# Side-chain changes in a minibinder against an ArnR1-like protein

The target was the ArnR1-like winged helix-turn-helix domain-containing protein from Sulfuracidifex.

Target sequence, possibly a single domain of the protein: MNRCRHDIVMDILISIKNGRRKITEICTSSNLPVDRGKKILDEMCRQGLVLNVNGEFRLSSKGYSWLEIYNMVEQYLTGGDEV

Starting minibinder sequence: QREGFLDTIIDLIDRAKDRAEDLDEDAREFLERKARRLKREAKRLKRAVERGKFTEEDKERLRAVARNLMVYESALYDIKKNGSDPEDYYPWFN

The predicted pose of the binder on its target:
């Protein structure tokens, strides 16, 4: 099972949406070593997807918008595909 | 329309493309190629929905379109704000 970079980013966003806020919780939920997760989270902060407040990560409005796209797709695939 | 969801995705791609207009030629061409690819795939998926032939592979392709659109947005932001090299985003697509 091989995750590409954007799959990892989505796992991180989902983890934070589900209430994980500290790097260890996020990395555990995303199946990442802490050193790698920290680098990825730092890049996501630079890209404006997440906010880092003294080591506690929150979704930005952009991060929520990206999750909205993902949730729309998942909802469409499960709810609108009844045939 | 029952395929209106794919129209929404196509519109998001078009809006993202519009935001790339002010980039220098090389960066703009890179992102335009990615936007064209995403739009073609979204239109293919829309046609599959219209014909009632939306397969398991098509579901994965739609998920991939969503992921690549998010990568597009990040690349656009970073190029505009930081002057990043478009080639740094090759591993993020697909």
């Amino acid at each position: 099972m091989n995750r590409c970079r954007h799959d990892i980013v989505m796992d991180i966003l989902i983890s934070i949406k589900n209430g994980r806020r500290k790097i260890t919780e996020i990395c555990t939920s995303s199946n990442l070593p802490v050193d790698r997760g920290k680098k990825i989270l730092d890049e996501m902060c630079r890209q404006g997807l997440v906010l880092n407040v003294n080591g506690e990560f929150r979704l930005s409005s952009k991060g929520y918008s990206w999750l909205e796209i993902y949730n729309m797709v998942e909802q469409y695939l499960t709810g609108g595909d009844e045939v | 329309q029952r395929e209106g969801f794919l129209d929404t995705i196509i519109d998001l791609i078009d809006r993202a493309k519009d935001r790339a207009e002010d980039l220098d030629e090389d960066a703009r061409e890179f992102l335009e190629r990615k936007a064209r690819r995403l739009k073609r795939e979204a239109k293919r998926l829309k046609r599959a929905v219209e014909r009632g032939k939306f397969t398991e592979e098509d579901k994965e392709r739609l998920r991939a379109v969503a992921r690549n659109l998010m990568v597009y947005e990040s690349a656009l932001y970073d190029i505009k704000k930081n002057g990043s090299d478009p080639e740094d985003y090759y591993p993020w697509f697909n």

All structures and all changes in binding described here came from computation, and none was checked by experiment.

1. The first round applied L62F+Y77Q to the starting design, and predicted affinity was lower. Both positions lay in helix 3 of the binder, where L62 had rested against target V73, Y76 and L77, and Y77 against target Q47. The variant could not be placed reliably on the target, so its new contacts were unknown. Phenylalanine may have fitted poorly in the space used by leucine, or glutamine may have been a poor substitute for the broad tyrosine ring, but the two effects could not be separated. The starting design remained the running best.

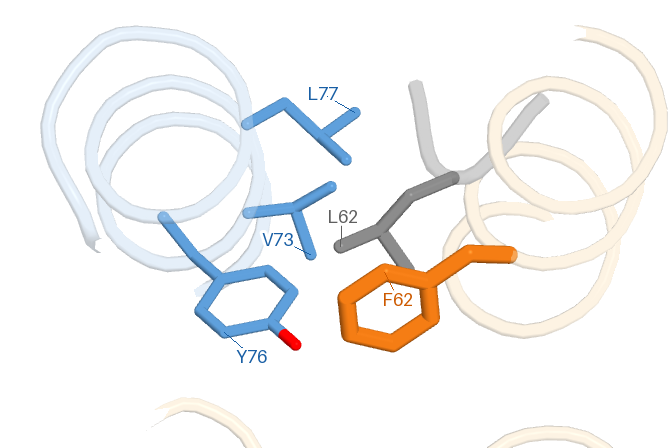
Binder mutation L62F beside target V73, Y76 and L77, with the old side chain in gray, the new one in orange and the target residues in blue. The close-ups each come from a single predicted structure, whose polar contacts are dashed; the text counts only contacts that most of the models share.

2. F5Y, in binder helix 1, gave a lower predicted affinity than the running best. The phenylalanine had lain on a largely nonpolar patch formed by target M72, V73 and Y76, whereas the tyrosine variant yielded no dependable model of the complex. Tyrosine differs only by a hydroxyl group, which takes up room and is costly to bury without a hydrogen-bond partner. Either property could have been unwelcome on this patch, and the mutation was dropped.

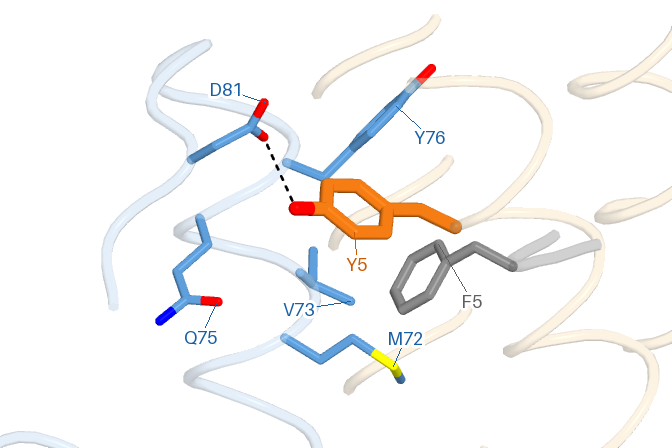
Binder mutation F5Y with target M72, V73, Q75, Y76 and D81.

3. With Y77W in binder helix 3, predicted affinity was about the same. The tyrosine had leaned on target Q47, while the tryptophan only grazed target K62. Elsewhere, a backbone hydrogen bond appeared between binder R2 and target Y76. The larger ring apparently found no extra surface to cover, and the starting design was retained.

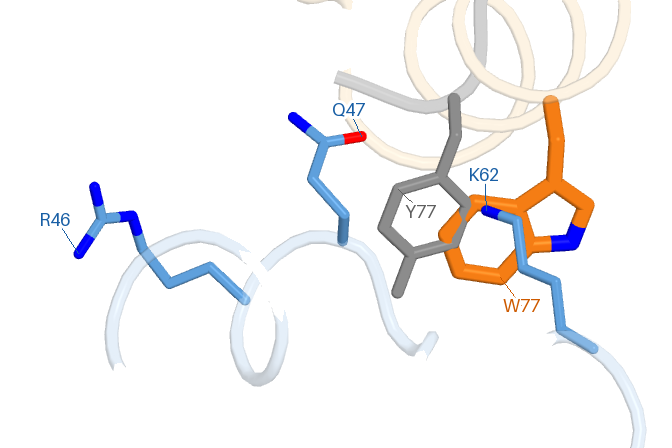
Binder mutation Y77W near target R46, Q47 and K62.

4. The mutation A66F, also in binder helix 3, made predicted affinity much higher. Alanine had scarcely reached target I69 and V73, but the phenylalanine ring settled among target H6, W66, I69, Y70 and V73. It probably filled a hollow, lined with aromatic and aliphatic side chains, that a methyl group had left empty. Around it, binder K59 gained a hydrogen bond to the backbone of target L77, and binder L69 and M70 met target W66 and L49, respectively. In exchange, binder L62 left target V73, and target H6 lost its packing with binder V71 and its backbone hydrogen bond with binder W92. The A66F design became the running best.

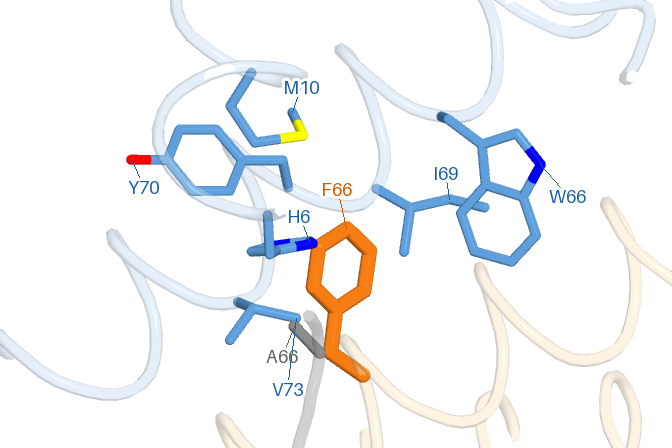
Binder mutation A66F among target H6, M10, W66, I69, Y70 and V73.

5. When K59M+L62T was introduced into binder helix 3, predicted affinity was much lower. Binder K59 had both lain against target L77 and hydrogen-bonded to its backbone, while binder L62 had covered target Y76 and L77. No trustworthy bound arrangement emerged for the variant. A methionine side chain cannot donate that hydrogen bond, and threonine is shorter, more polar and less suited to a helix than leucine, so either mutation could have undermined this end of the interface. Neither was kept.

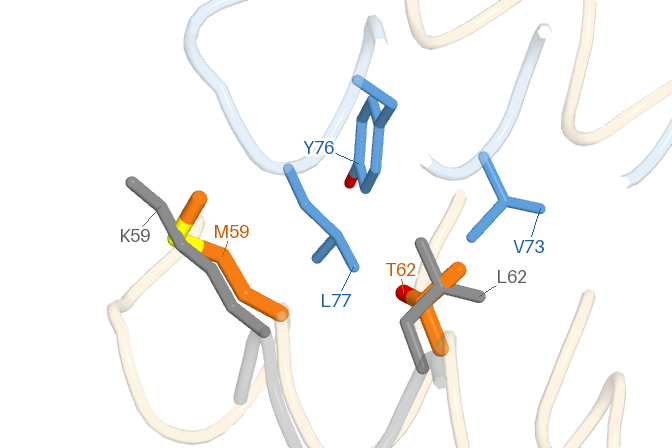
Binder mutations K59M+L62T with target V73, Y76 and L77.

6. This round combined F5I+P91D, and predicted affinity was higher. In binder helix 1, isoleucine touched the same target residues as phenylalanine had, namely M72, V73 and Y76. Binder position 91, in a loop, made no lasting contact with the target as either proline or aspartate. A salt bridge also formed between binder E73 and target K62. An aliphatic side chain may have suited the nonpolar patch better, or replacing proline may have let the loop settle differently, but neither mutation was tested alone. Both were carried forward, so the running best now held F5I+A66F+P91D.

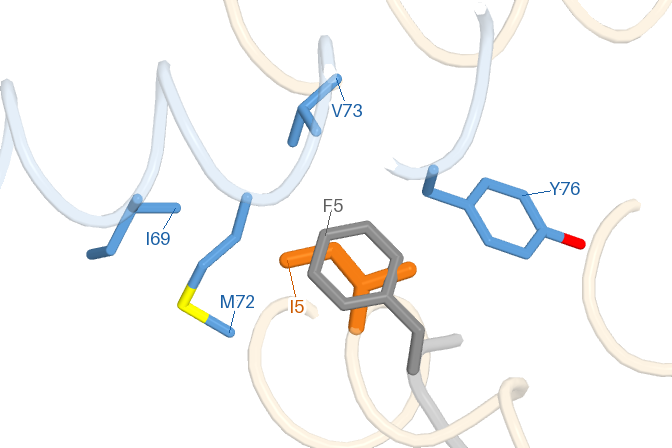
Binder mutation F5I beside target I69, M72, V73 and Y76.

7. A75I in binder helix 3 led to a much lower predicted affinity. Neither side chain was in steady contact with the target, yet binder F66 parted from target V73, binder M70 parted from target L49, and the salt bridge from binder E73 to target K62 disappeared. The effect was presumably indirect, with the bulky, β-branched isoleucine disturbing the helix that presented these residues. Alanine was kept.

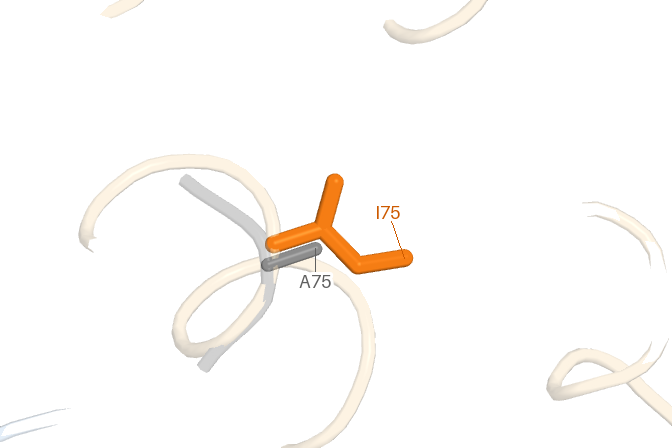
Binder mutation A75I, with no target residue near enough to be drawn.

8. The pair V71S+E73D, both in binder helix 3, left predicted affinity essentially unchanged. Binder position 71 had no persistent target contact before or after. At binder position 73, the shorter aspartate preserved the salt bridge with target K62 and the contact with target W66, and added packing against the former and a hydrogen bond to the latter. Binder L12 reached target I69, while binder F66 lost target V73. These changes brought no net advantage, and the running best stood.

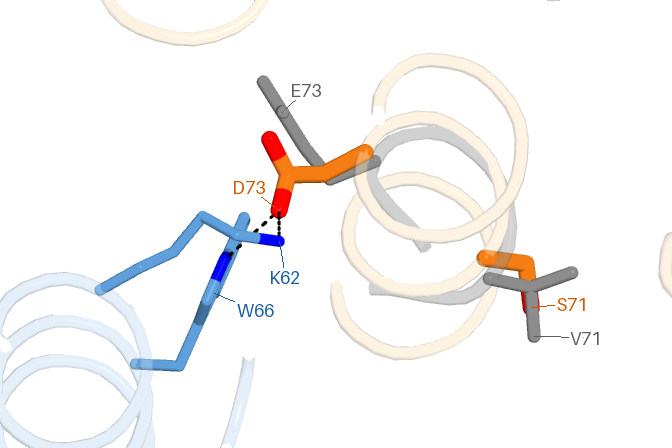
Binder mutations V71S+E73D with target K62 and W66.

9. For V71S alone, predicted affinity was lower. The serine formed a hydrogen bond to target H6, where valine had made no steady contact, and binder R67 gained a backbone hydrogen bond with the same histidine. However, binder F66 no longer touched target H6, and binder M70 lost target L49. The new polar bonds may have come at the expense of more valuable packing. Comparison with round 8 suggested that E73D had offset the cost of the serine there. The mutation was not adopted.

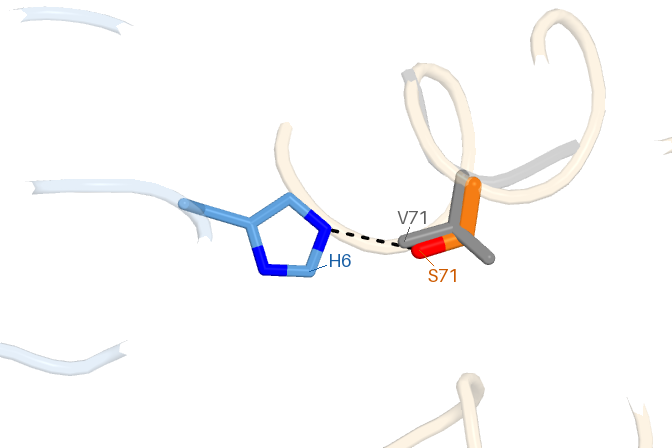
Binder mutation V71S next to target H6.

10. N68Q lengthened an amide side chain in binder helix 3 by one methylene group, and predicted affinity came out lower. Neither residue engaged the target consistently, and no other contact changed. The contacts therefore did not explain the result, and asparagine stayed in place.

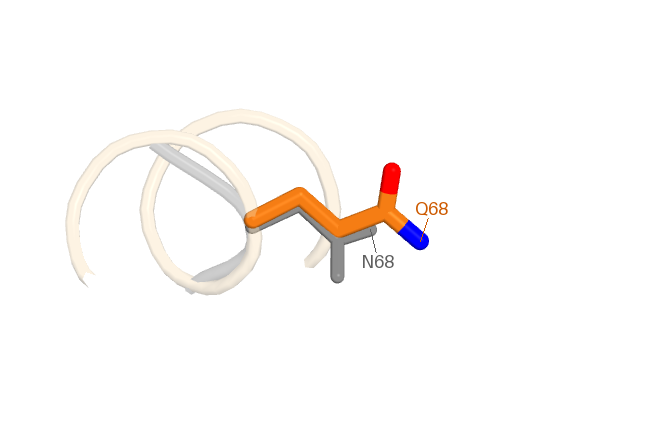
Binder mutation N68Q, which had no target residue within drawing distance.

11. After S74G in binder helix 3, predicted affinity was much lower. Serine had sat against target Q47, which glycine hardly reached. Binder Y89 exchanged its hydrogen bond to that glutamine for simple packing, and binder E73 lost its salt bridge with target K62. Binder F66 gave up target H6 for M10, and binder W92 gained a backbone hydrogen bond with target H6. Because glycine both removes a side chain and tends to destabilize helices, it may have loosened the whole arrangement around target Q47. The running best kept its serine.

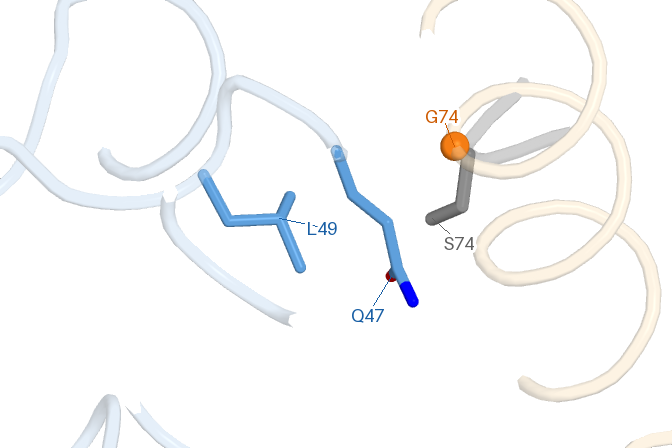
Binder mutation S74G with target Q47 and L49.

12. The combination A75I+Y77T gave a much lower predicted affinity. In the running best, binder Y77 spread across target R46, Q47, G48 and K62. Threonine packed only against target Q47, although it also hydrogen-bonded to target K62. Binder I75 again stayed clear of the target, while binder M70 lost target L49 and binder Y89 lost its hydrogen bond to target Q47. Since A75I had been very costly by itself, the share due to Y77T could not be judged. Both were discarded.

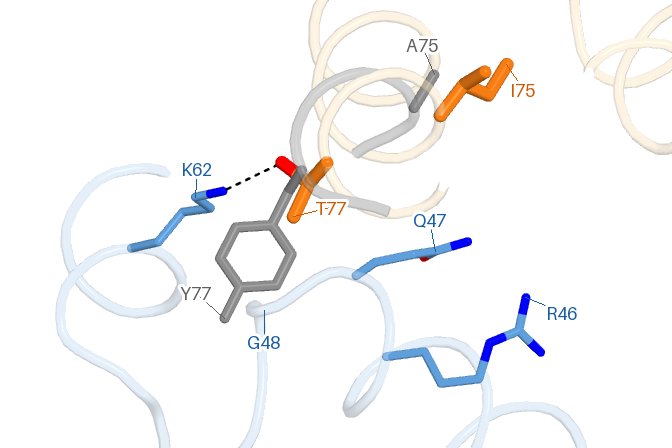
Binder mutations A75I+Y77T with target R46, Q47, G48 and K62.

13. With N68Q+S74G, predicted affinity was much lower than that of the running best. Binder Q68 now touched target H6, but G74 again made only marginal contact with target Q47. Binder R63 gained packing against target E74, and binder R67 a salt bridge with target D7. Meanwhile binder F66 traded target H6 for M10, and binder F54 and M70 lost target Y76 and L49, respectively. The result resembled that of S74G alone, suggesting that the added contacts could not make up for the glycine. The pair was set aside.

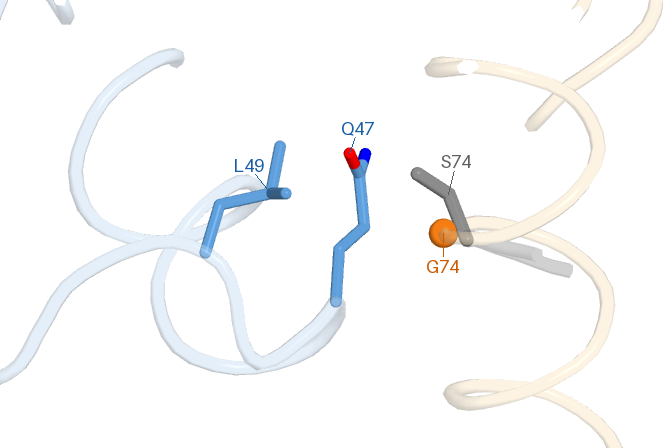
Binder mutation S74G, from the pair N68Q+S74G, beside target Q47 and L49.

14. I5L in binder helix 1 made no appreciable difference to predicted affinity. Leucine covered target M72, V73 and Y76 just as isoleucine had. The patch thus seemed to accept either aliphatic side chain of this size, regardless of where it branched. Isoleucine remained in the running best.

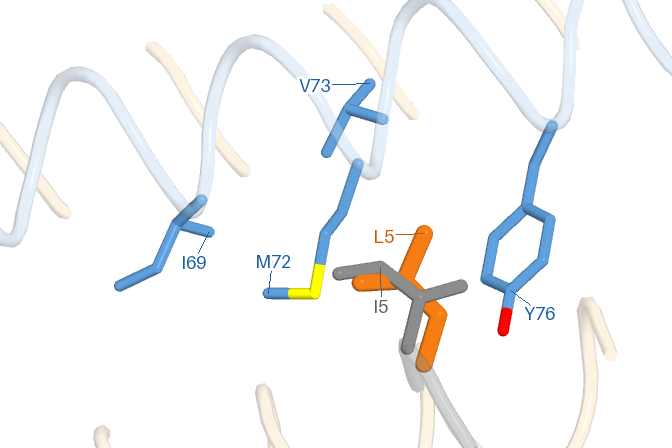
Binder mutation I5L with target I69, M72, V73 and Y76.

15. W92R, in the loop near the binder's C-terminus, left predicted affinity about level. Tryptophan had rested on target R5, E43 and Q47. Arginine formed a salt bridge with target E43 and still touched target R5, but this brought two positive charges close together, and the contact with target Q47 was gone. The attraction plausibly balanced the repulsion and the lost packing. The mutation was not carried forward.

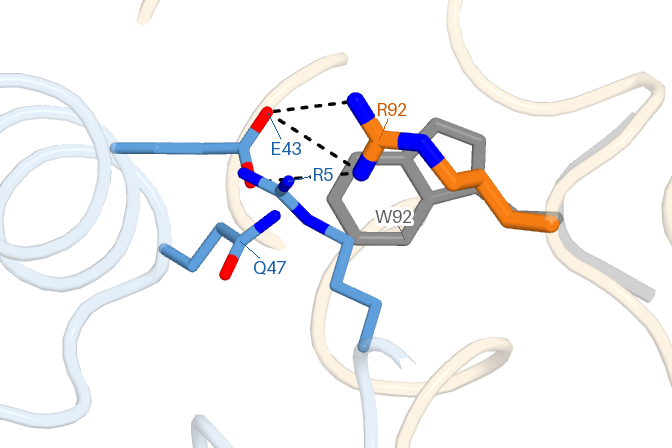
Binder mutation W92R near target R5, E43 and Q47.

16. Y77M in binder helix 3 resulted in a lower predicted affinity. Whereas tyrosine had spanned target R46, Q47, G48 and K62, methionine reached only Q47. Together with the tolerance of tryptophan in the starting design, this suggested that the site preferred a rigid aromatic ring to a slender, flexible chain, although the tryptophan had made little contact itself. Tyrosine was retained.

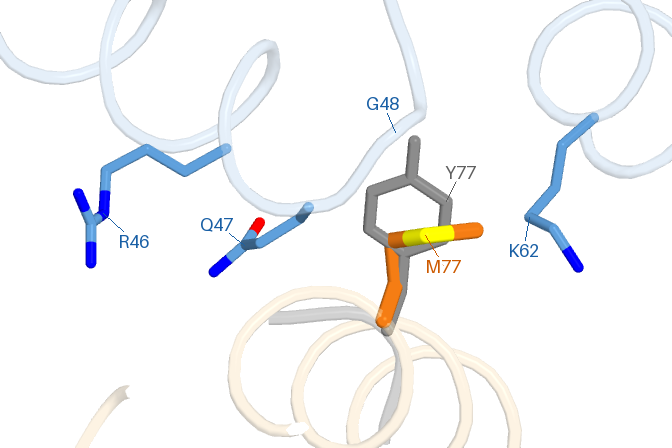
Binder mutation Y77M with target R46, Q47, G48 and K62.

17. This round placed K59M+D78K in binder helix 3, and predicted affinity was much lower. Binder K59 had held target L77 through packing and a hydrogen bond to its backbone, and binder D78 had formed a salt bridge with target R46. The variant's position on the target was too uncertain for contacts to be assigned. Methionine would forfeit the hydrogen bond, while lysine at position 78 would set a positive charge opposite the target arginine. K59M had also featured in round 5 but was never tested alone, so its own cost remained unknown. The running best was unchanged.

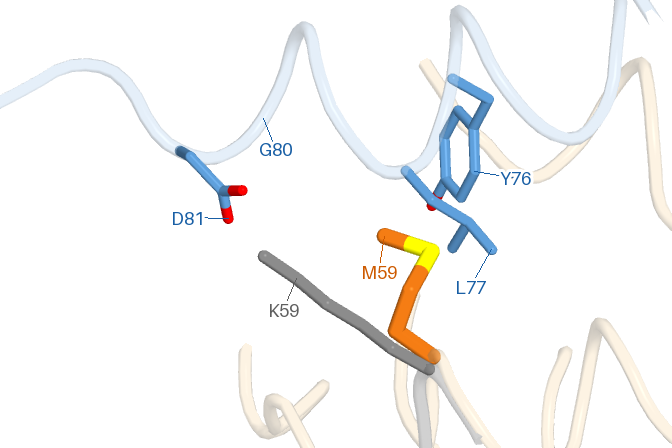
Binder mutation K59M, with the variant superimposed on the earlier design's pose, beside target Y76, L77, G80 and D81.

18. For R2K, at the binder's N-terminal end, predicted affinity was much the same. Arginine had lain against target Y76 and hydrogen-bonded to its backbone, and lysine kept only the packing. That hydrogen bond apparently contributed little, as is common in terminal loops where water competes for the same groups. Arginine was left in place.

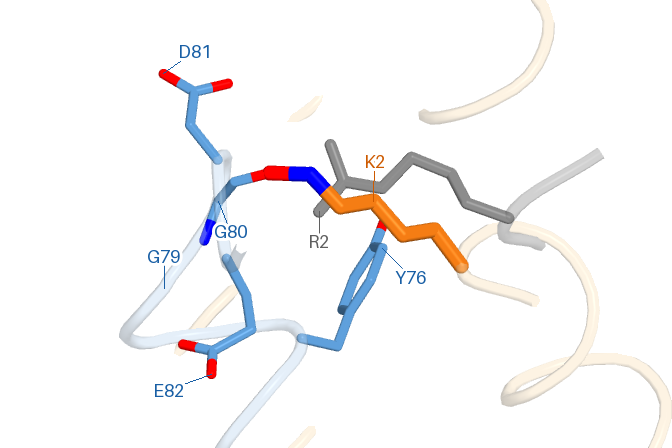
Binder mutation R2K with target Y76, G79, G80, D81 and E82.

19. R63W+E73Y replaced two charged residues of binder helix 3 with aromatic ones and gave a much lower predicted affinity. Binder R63 had formed a salt bridge with target E74 and touched target L77, whereas tryptophan spread over target Y70, V73, E74 and L77 without pairing a charge. Binder Y73 stayed against target W66 but could not reproduce the salt bridge with target K62. Binder L62 gained target V73, binder F66 shifted from target H6 to M10, and binder M70 from target L49 to V9. Broader packing seemingly did not repay the lost salt bridges and displaced neighbours, though the two mutations were not separated. Neither was adopted.

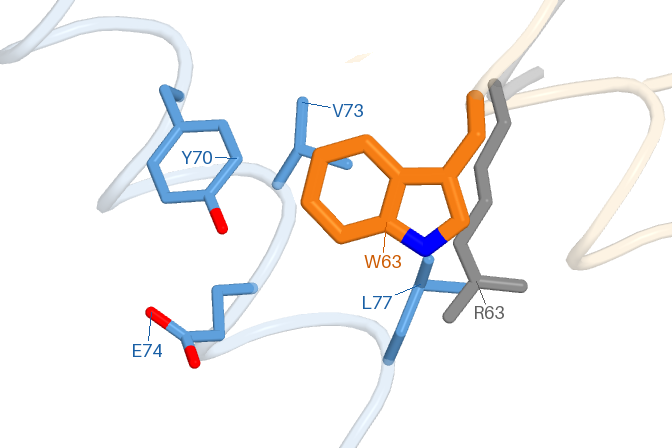
Binder mutation R63W beside target Y70, V73, E74 and L77.

The best design overall was the one from round 6, carrying F5I+A66F+P91D. Its predicted affinity was much higher than that of the starting design, and its interface was modelled with confidence.

Final minibinder sequence: QREGILDTIIDLIDRAKDRAEDLDEDAREFLERKARRLKREAKRLKRAVERGKFTEEDKERLRAVFRNLMVYESALYDIKKNGSDPEDYYDWFN

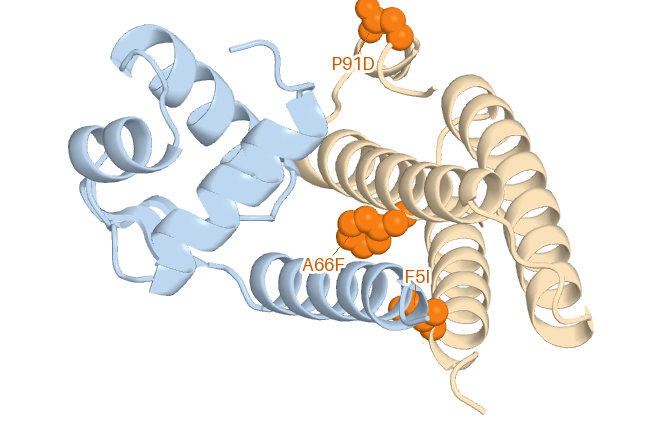
The whole final complex, with the target in pale blue, the binder in pale orange and the side chains changed by F5I+A66F+P91D as orange spheres.

Above all, the predictions favored a binder helix that filled the site bounded by target H6, W66, I69, Y70 and V73. Phenylalanine at binder position 66 did so, and was the only single mutation to raise predicted affinity. Binder L69 and M70 extended this nonpolar centre, and predicted affinity was lower in every variant in which binder F66 lost target H6 or binder M70 lost target L49. On the adjoining patch of target M72, V73 and Y76, isoleucine and leucine served about equally well at binder position 5, while binder F54 and L62 covered target Y76 and L77.

Around this centre, the predictions favored complementary polar side chains, although the evidence for the charged ones came largely from paired mutations. Binder K59 bonded to the backbone of target L77, binder R63 paired with target E74, an acidic residue at binder position 73 paired with target K62, and binder D78 paired with target R46. Near target Q47, the preferred binder residues were serine at position 74 and an aromatic residue at 77. Binder positions 2 and 92 tolerated the substitutions tried.

The predictions argued against tyrosine at binder position 5, glycine at 74 and methionine at 77, and against the combinations that replaced binder L62 or removed the charged partners described above. They also disfavored glutamine at binder position 68, serine at 71 on its own and especially isoleucine at 75, so a position with no steady target contact was not necessarily free to vary.